# Minibinder substitutions against a Lacticaseibacillus PTS EIIB protein

The target was a PTS EIIB type-3 domain-containing protein from Lacticaseibacillus.

Target sequence: MSKILLMCAGGMSTSILAKRMQQASKDLGREDVIVARPAADTRNRLLNEKPDVLLIGPQIRFMLSQIQSAAEGFDLPITVMPNHDYGTMNGEAIMALAIKLMTEPKNA

Starting binder: SQAEFAEFIAKEAERIERKFRREAKRGELRNEKSRKKLMLQVKTLIEFTEDIKKDVKSEKIRRRYRDILKRLRKLLEKVKRMGN

In silico complex, binder last:
Amino acid sequence: MSKILLMCAGGMSTSILAKRMQQASKDLGREDVIVARPAADTRNRLLNEKPDVLLIGPQIRFMLSQIQSAAEGFDLPITVMPNHDYGTMNGEAIMALAIKLMTEPKNA
Amino acid sequence: SQAEFAEFIAKEAERIERKFRREAKRGELRNEKSRKKLMLQVKTLIEFTEDIKKDVKSEKIRRRYRDILKRLRKLLEKVKRMGN
């Protein structure tokens, strides 16, 4: 069981995406937890949620450096969701991205 | 649907416009770091919207995106002027 944190500009479309990712996790025989949160107060959010991977909405890509700095010391994979996958709310593709990031060797 | 996602982007643009009005009223945009951060937020949405518009085939939806982009570019100019 892994926890995936989504940080996006708004909550509505992210809730739909989270539901589609939850279904994709179930379809793969997994029990992952997908949580969507606004991109505010990143360090405290990470302390409270303790995710295994952080996926950033492309609308807030400008915050990536700030988020990476706030996440220093968490040993946490962080990436921006691809524009097309987010724009179509492709839960399967984004779930696959999350799995890839969580299963990559830490020093690769 | 593509139409629903375009409206989601329109709502995001409106949210940023409200953020601009609030921060301008509070005098926060006189601060260069705050102003540049808001400018980057607007630019990022513009770039994202331009990219997803390329994949839209419906002329009606493309026109909607063009209207949203016009609003965002106007907003960007307003934010820039707060530094004069």
């Amino acid at each position: 069981m892994s926890k995936i944190l989504l940080m996006c500009a708004g909550g509505m479309s992210t809730s739909i995406l989270a539901k589609r990712m939850q279904q994709a996790s179930k379809d793969l025989g997994r029990e992952d937890v997908i949580v969507a949160r606004p991109a505010a107060d990143t360090r405290n959010r990470l302390l409270n949620e303790k995710p295994d991977v952080l996926l950033i909405g492309p609308q807030i890509r400008f915050m990536l450096s700030q988020i990476q700095s706030a996440a220093e010391g968490f040993d946490l994979p962080i990436t921006v969701m691809p524009n097309h996958d987010y724009g179509t709310m492709n839960g399967e593709a984004i779930m696959a991205l999350a799995i890839k990031l969580m299963t990559e060797p830490k020093n690769a | 649907s593509q139409a629903e996602f375009a409206e989601f982007i329109a709502k995001e643009a409106e949210r940023i416009e409200r953020k601009f009005r609030r921060e301008a009223k509070r005098g926060e945009l006189r601060n260069e770091k705050s102003r540049k951060k808001l400018m980057l937020q607007v630019k990022t949405l513009i770039e994202f919207t331009e990219d997803i518009k390329k994949d839209v085939k419906s002329e009606k939806i493309r026109r909607r995106y063009r209207d949203i982009l016009k609003r965002l570019r106007k907003l960007l100019e307003k934010v820039k002027r707060m530094g004069n």

All structures and all effects on binding described here were computed, not measured.

## Helix 1 and the binder's phenylalanines

The first step was E12Q in binder helix 1, where the glutamate grazed target A9, G10 and Q59. The predicted interface was far worse than that of the incumbent, the best design so far. The variant had no reliable pose, which such faint contacts did not explain.

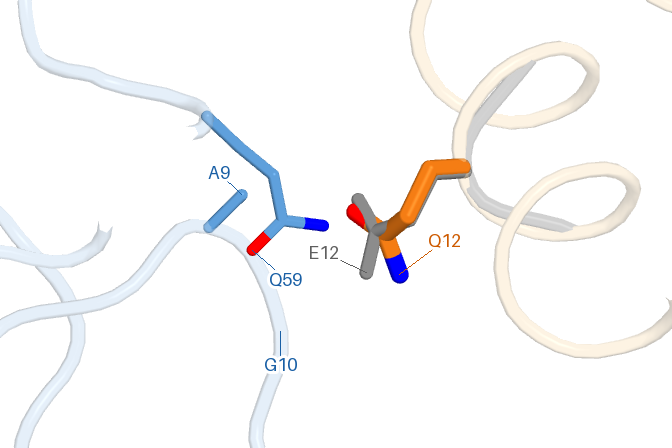
E12Q overlaid on the earlier pose near target A9, G10 and Q59, with the old side chain gray, the new one orange and target residues blue. The close-ups each come from a single predicted structure, whose polar contacts are dashed; some don't hold up in repeat predictions, and the text doesn't count them.

F5W+F48Y changed two phenylalanines: F5 lay against target Y86, G87 and M89, and F48, in helix 2, against target P58, N83 and Y86. The model suggested much looser binding. No convincing complex emerged; either larger ring might have crowded its site.

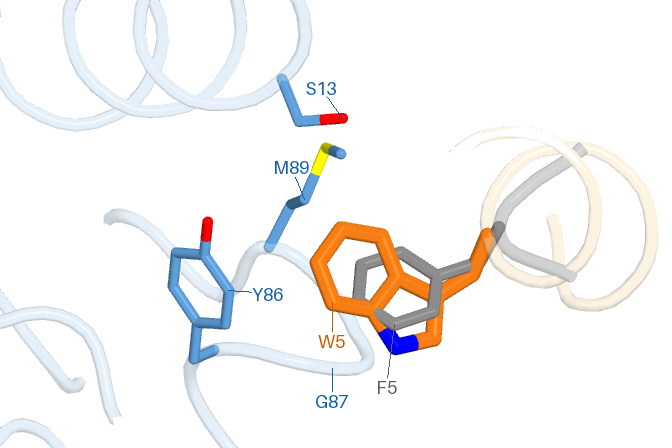
F5W overlaid on the earlier pose, with target S13, Y86, G87 and M89.

F8D replaced a helix 1 ring that rested on target S13. Predicted binding rose sharply, making this the incumbent. D8 packed against target G11 and hydrogen-bonded to the backbone of M12 and S13 and to the S13 side chain, while binder F5 gained contact with S13. Backbone NH groups at the start of a helix often welcome a carboxylate, which probably explained the gain.

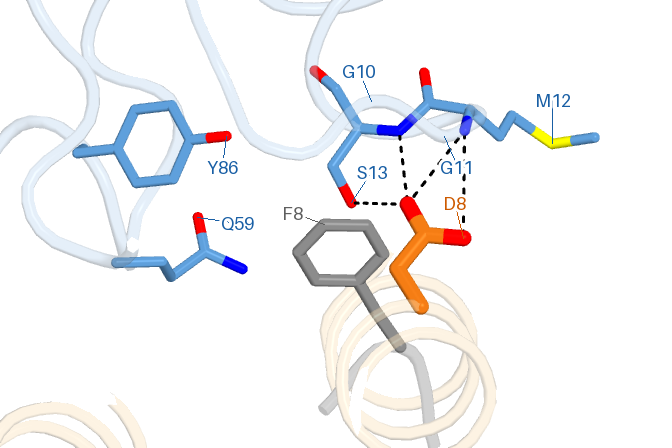
F8D with target G10, G11, M12, S13, Q59 and Y86.

## The F62 patch and the front of helix 1

Q41A shortened a helix 2 residue lying against target F62. The takeaway was weaker predicted binding. Alanine still reached F62, but binder E12 lost its hydrogen bond and packing with target Q59, and binder D55 its packing on target H84. Glutamine's length may have helped seat the binder.

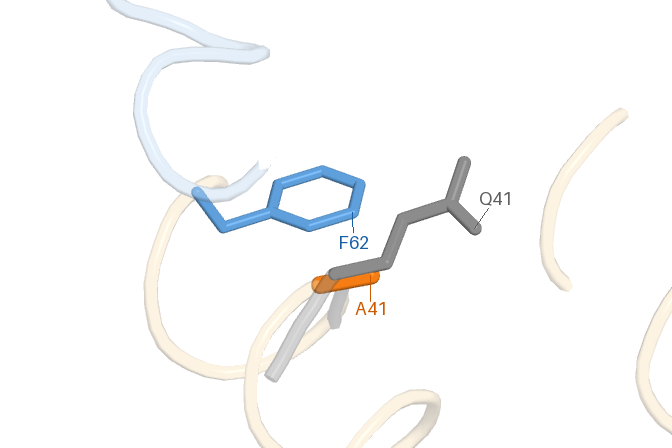
Q41A with target F62.

L40F altered the neighboring leucine, also in contact with target F62. The computed interface fell far below the incumbent's. The new ring still met F62, but binder E12 disengaged from target Q59, so the extra bulk perhaps shifted the fit.

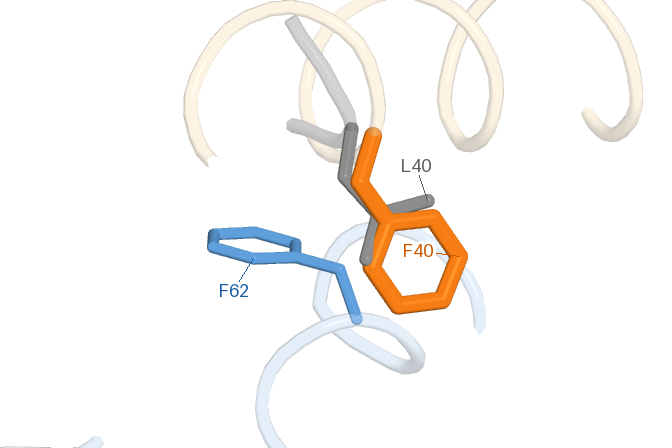
L40F with target F62.

In E4R+F5H, E4 had only brushed target M12, S13 and I16, while F5 covered S13, Y86, G87 and M89. The modeled complex pointed to much weaker binding. R4 reached target I16 and M89, and H5 hydrogen-bonded to the Y86 and G87 backbone, but binder E12 and D55 lost contacts with target Q59 and H84. Polar groups may have suited this largely hydrophobic patch poorly, though neither substitution was isolated here.

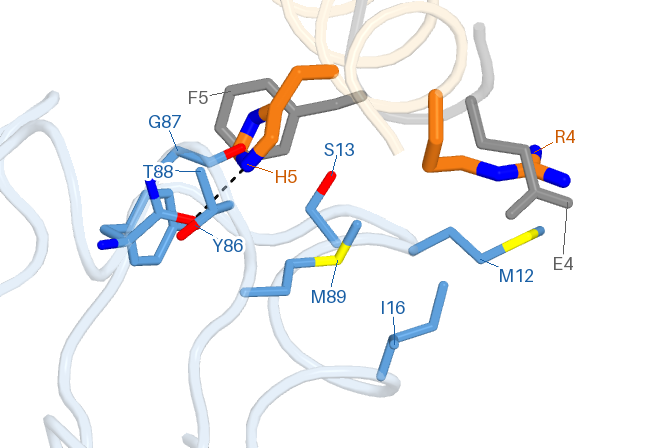
E4R+F5H with target M12, S13, I16, Y86, G87, T88 and M89.

L40G removed the leucine side chain beside target F62. Binding was expected to drop steeply. Glycine hardly reached F62, and the hydrogen bond from binder E12 to target Q59 disappeared. Glycine also destabilizes helices; with L40F, this suggested that leucine was about the right size.

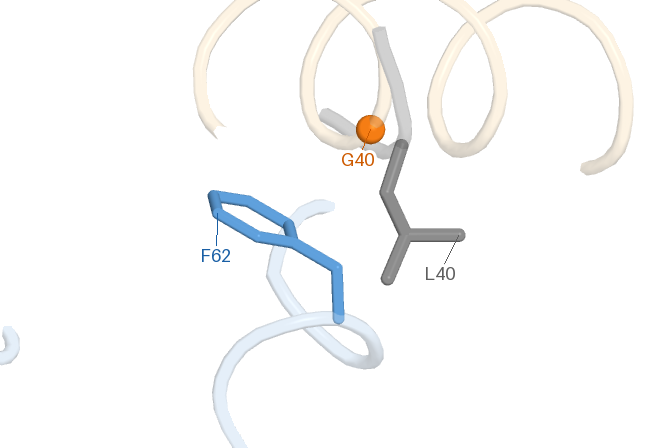
L40G with target F62.

D8L exchanged the aspartate that hydrogen-bonded to target M12 and S13. The predicted result was poorer binding. Leucine touched target M89 instead, while binder F5 lost target S13 and binder E12 lost target Q59. Like the original phenylalanine, leucine could not accept hydrogen bonds, supporting a polar role for position 8.

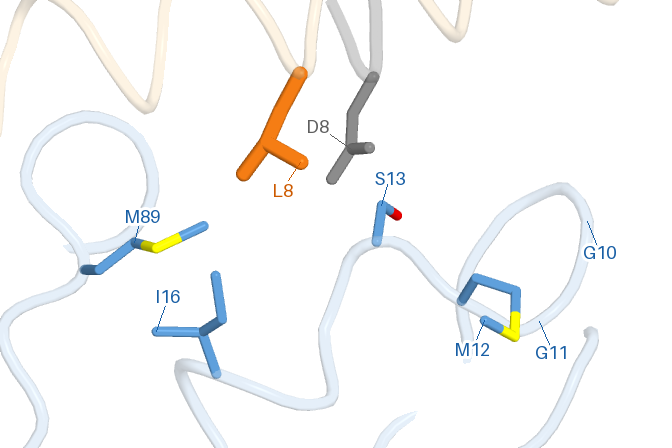
D8L with target G10, G11, M12, S13, I16 and M89.

E4V changed the glutamate skimming target M12, S13 and I16. The predicted interface was about equal to the incumbent's. Valine packed on M12, apparently too little to matter, and was not kept.

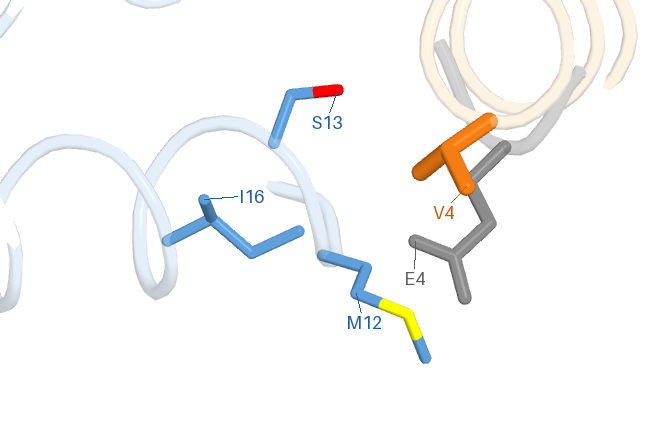
E4V with target M12, S13 and I16.

K37F replaced a helix 2 lysine that by now only grazed target F62 and Q66. The model indicated tighter binding, and this became the incumbent. F37 packed against both residues, probably covering the exposed F62 ring better than a flexible, charged chain could.

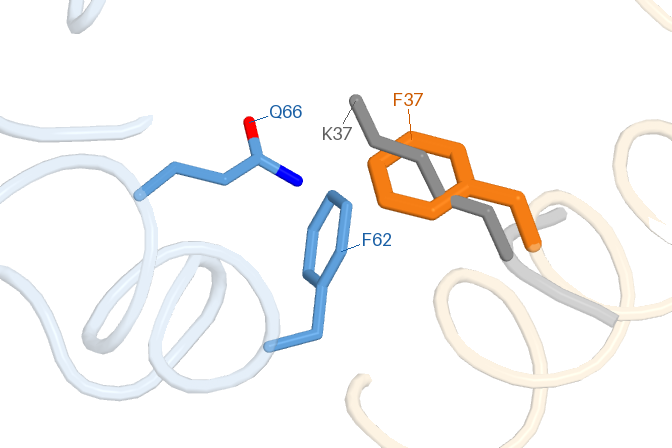
K37F with target F62 and Q66.

## Around target Q59, N83 and Y86

E12Q was tried again, with E12 now packed against target Q59 and hydrogen-bonded to it. Predicted binding stayed flat, and the incumbent remained. Glutamine preserved both interactions, so the charge seemed dispensable here. The contrast with the first step showed how much a result could depend on the surrounding design.

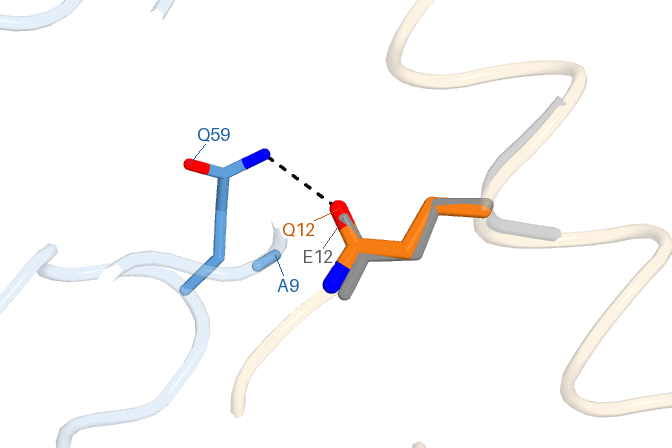
E12Q with target A9 and Q59.

F48Y, now alone, added a hydroxyl to the ring nestled among target P58, Q59, N83 and Y86. The upshot was a decline in predicted binding. Tyrosine hydrogen-bonded to the target's N83 and G87 backbone but lost Y86, suggesting that the new bonds did not repay the lost aromatic packing.

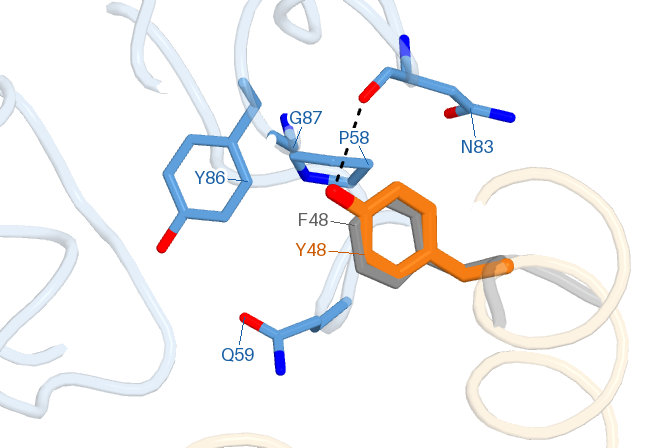
F48Y with target P58, Q59, N83, Y86 and G87.

F5H was also tried alone, replacing the ring against target S13, Y86, G87 and M89. The computed interface was far poorer than the incumbent's. Histidine hydrogen-bonded to S13 and the Y86 and G87 backbone, but lost M89, and binder E12 and D55 lost contacts with target Q59 and H84. Burying a polar ring probably cost more than those bonds returned.

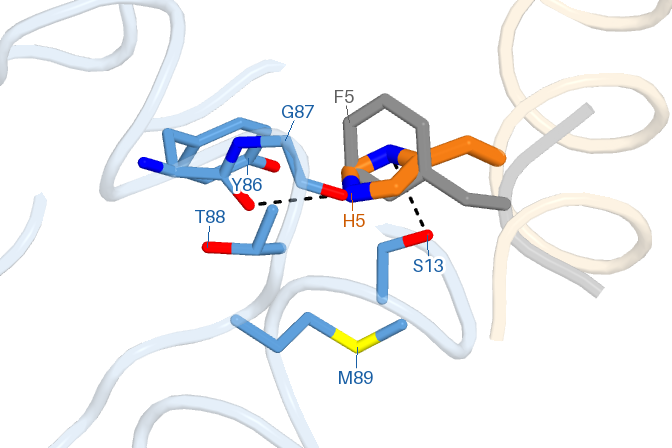
F5H with target S13, Y86, G87, T88 and M89.

T44I+D55T changed two helix 2 residues: T44 sat against target Q59 and F62, and D55 touched and hydrogen-bonded to target H84. Modeling suggested far looser binding. The pose became uncertain, possibly through crowding at 44 or a lost polar contact at 55.

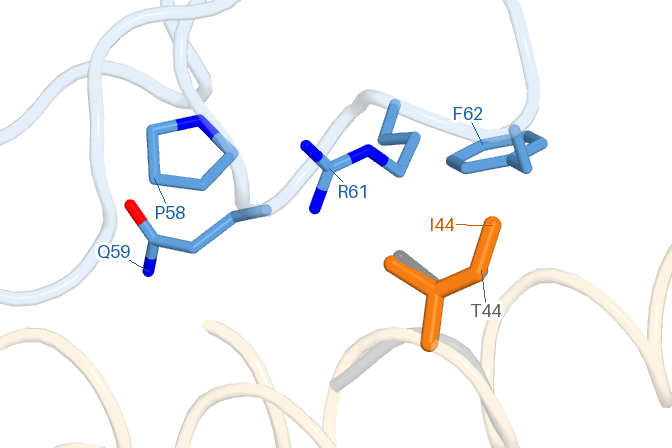
T44I overlaid on the earlier pose, with target P58, Q59, R61 and F62.

In S1H+D51A, the binder's terminal S1 had scarcely reached target M89, while D51 in helix 2 packed and hydrogen-bonded against target N83. Binding was predicted to fall sharply. No dependable pose was found. Losing the N83 bond was a plausible cause, but the histidine could also have contributed.

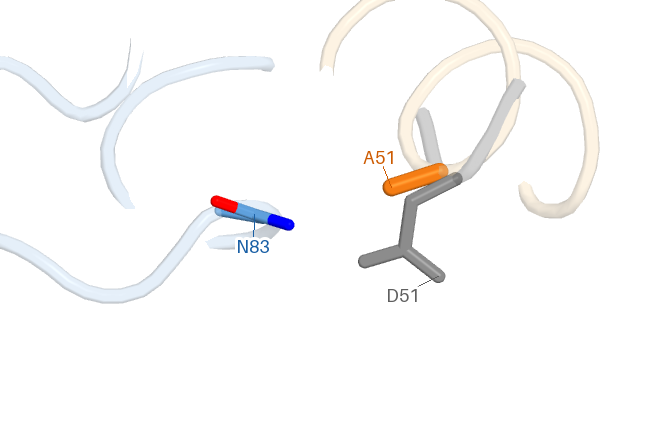
D51A overlaid on the earlier pose, with target N83.

F37Y modified the ring lying on target F62 and Q66. The takeaway was that predicted binding held steady, so F37 stayed. Tyrosine kept the F62 packing and hydrogen-bonded to Q66, suggesting that the ring supplied most of the benefit.

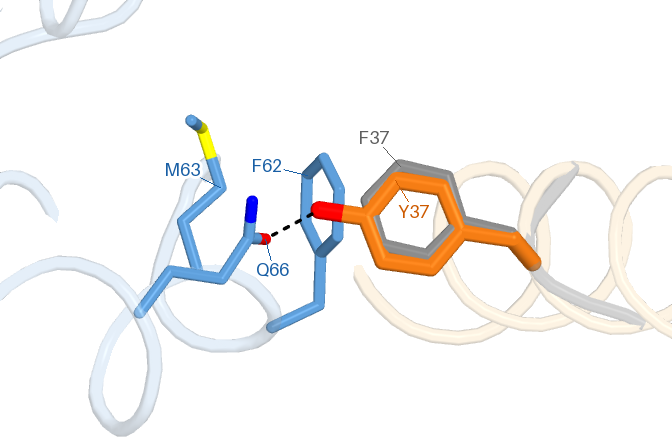
F37Y with target F62, M63 and Q66.

Q41D+I52A altered two helix 2 contacts, Q41 with target F62 and I52 with target N83. The predicted interface was much worse than the incumbent's. The variant could not be placed with confidence. A charge beside F62 or reduced packing on N83 might have been responsible.

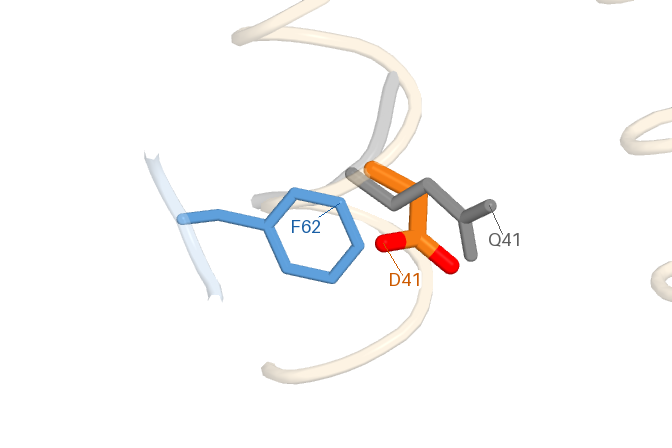
Q41D overlaid on the earlier pose, with target F62.

## The N-terminal turns of helix 1

In E4I+F5M, E4 had rested on target M12, and F5 on target S13, Y86, G87 and M89. The modeled complex suggested tighter binding, and the pair was carried forward. I4 packed on M12 and I16, M5 retained all its predecessor's partners except M89, and binder T44 gained target R61. Binder D8 lost its packing on M12 and binder E12 let go of target Q59, so that contact was evidently not essential. Better hydrophobic fit was a plausible reason, though neither substitution could be credited alone.

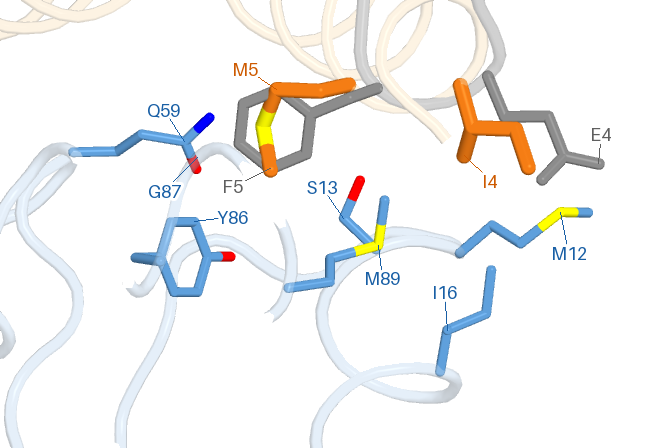
E4I+F5M with target M12, S13, I16, Q59, Y86, G87 and M89.

E7A replaced a helix 1 glutamate with no consistent target contact. Binding was expected to stay about level. Alanine made no steady contact either, as would fit a position outside the interface, and it was not retained.

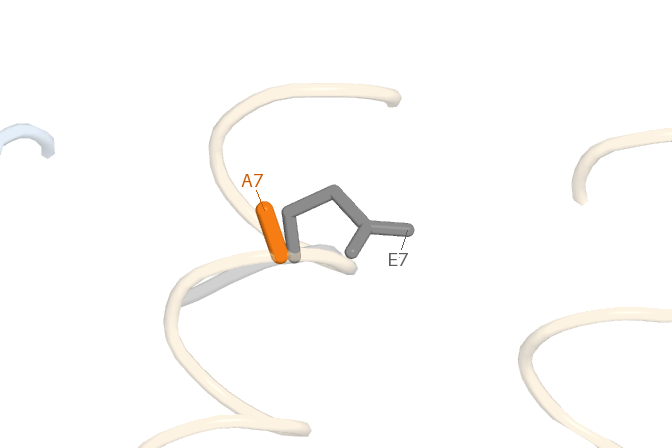
E7A, with no target residue close enough to be drawn.

## The interface as a whole

The best design carried E4I+F5M+F8D+K37F. Its modeled interface was confident, and its predicted binding far better than the start's.

Final binder: SQAIMAEDIAKEAERIERKFRREAKRGELRNEKSRKFLMLQVKTLIEFTEDIKKDVKSEKIRRRYRDILKRLRKLLEKVKRMGN

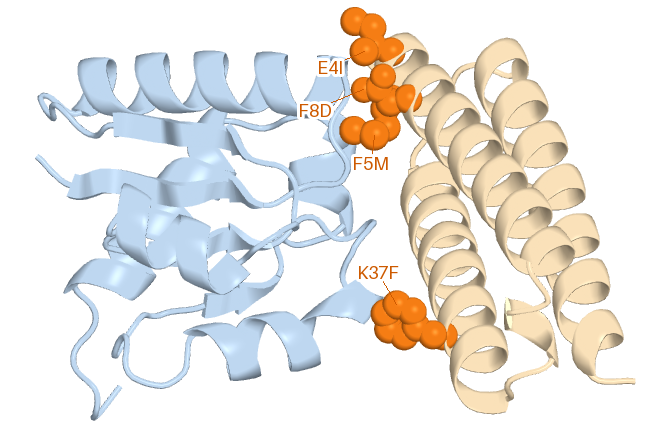
The final complex, with the target pale blue, the binder pale orange and side chains differing from the start as orange spheres.

On binder helix 1, the predictions favored aspartate at position 8, accepting hydrogen bonds from target M12 and S13. Beside it, they favored the nonpolar pair I4 and M5, covering target M12, I16, Y86 and G87.

On binder helix 2, they favored surrounding target F62 with an aromatic ring at 37, leucine at 40 and glutamine at 41, and keeping phenylalanine at 48 against target P58, Q59, N83 and Y86. Binder T44 and L45 packed on target Q59, D51 and I52 met target N83, and D55 bonded to target H84. The preferences there were less certain, since L45 was never varied and the others changed only in pairs.

The predictions disfavored large hydrophobic residues at binder position 8, histidine at 5, phenylalanine or glycine at 40, alanine at 41 and tyrosine at 48. Extra hydrogen bonds did not help where they came at the expense of nonpolar packing.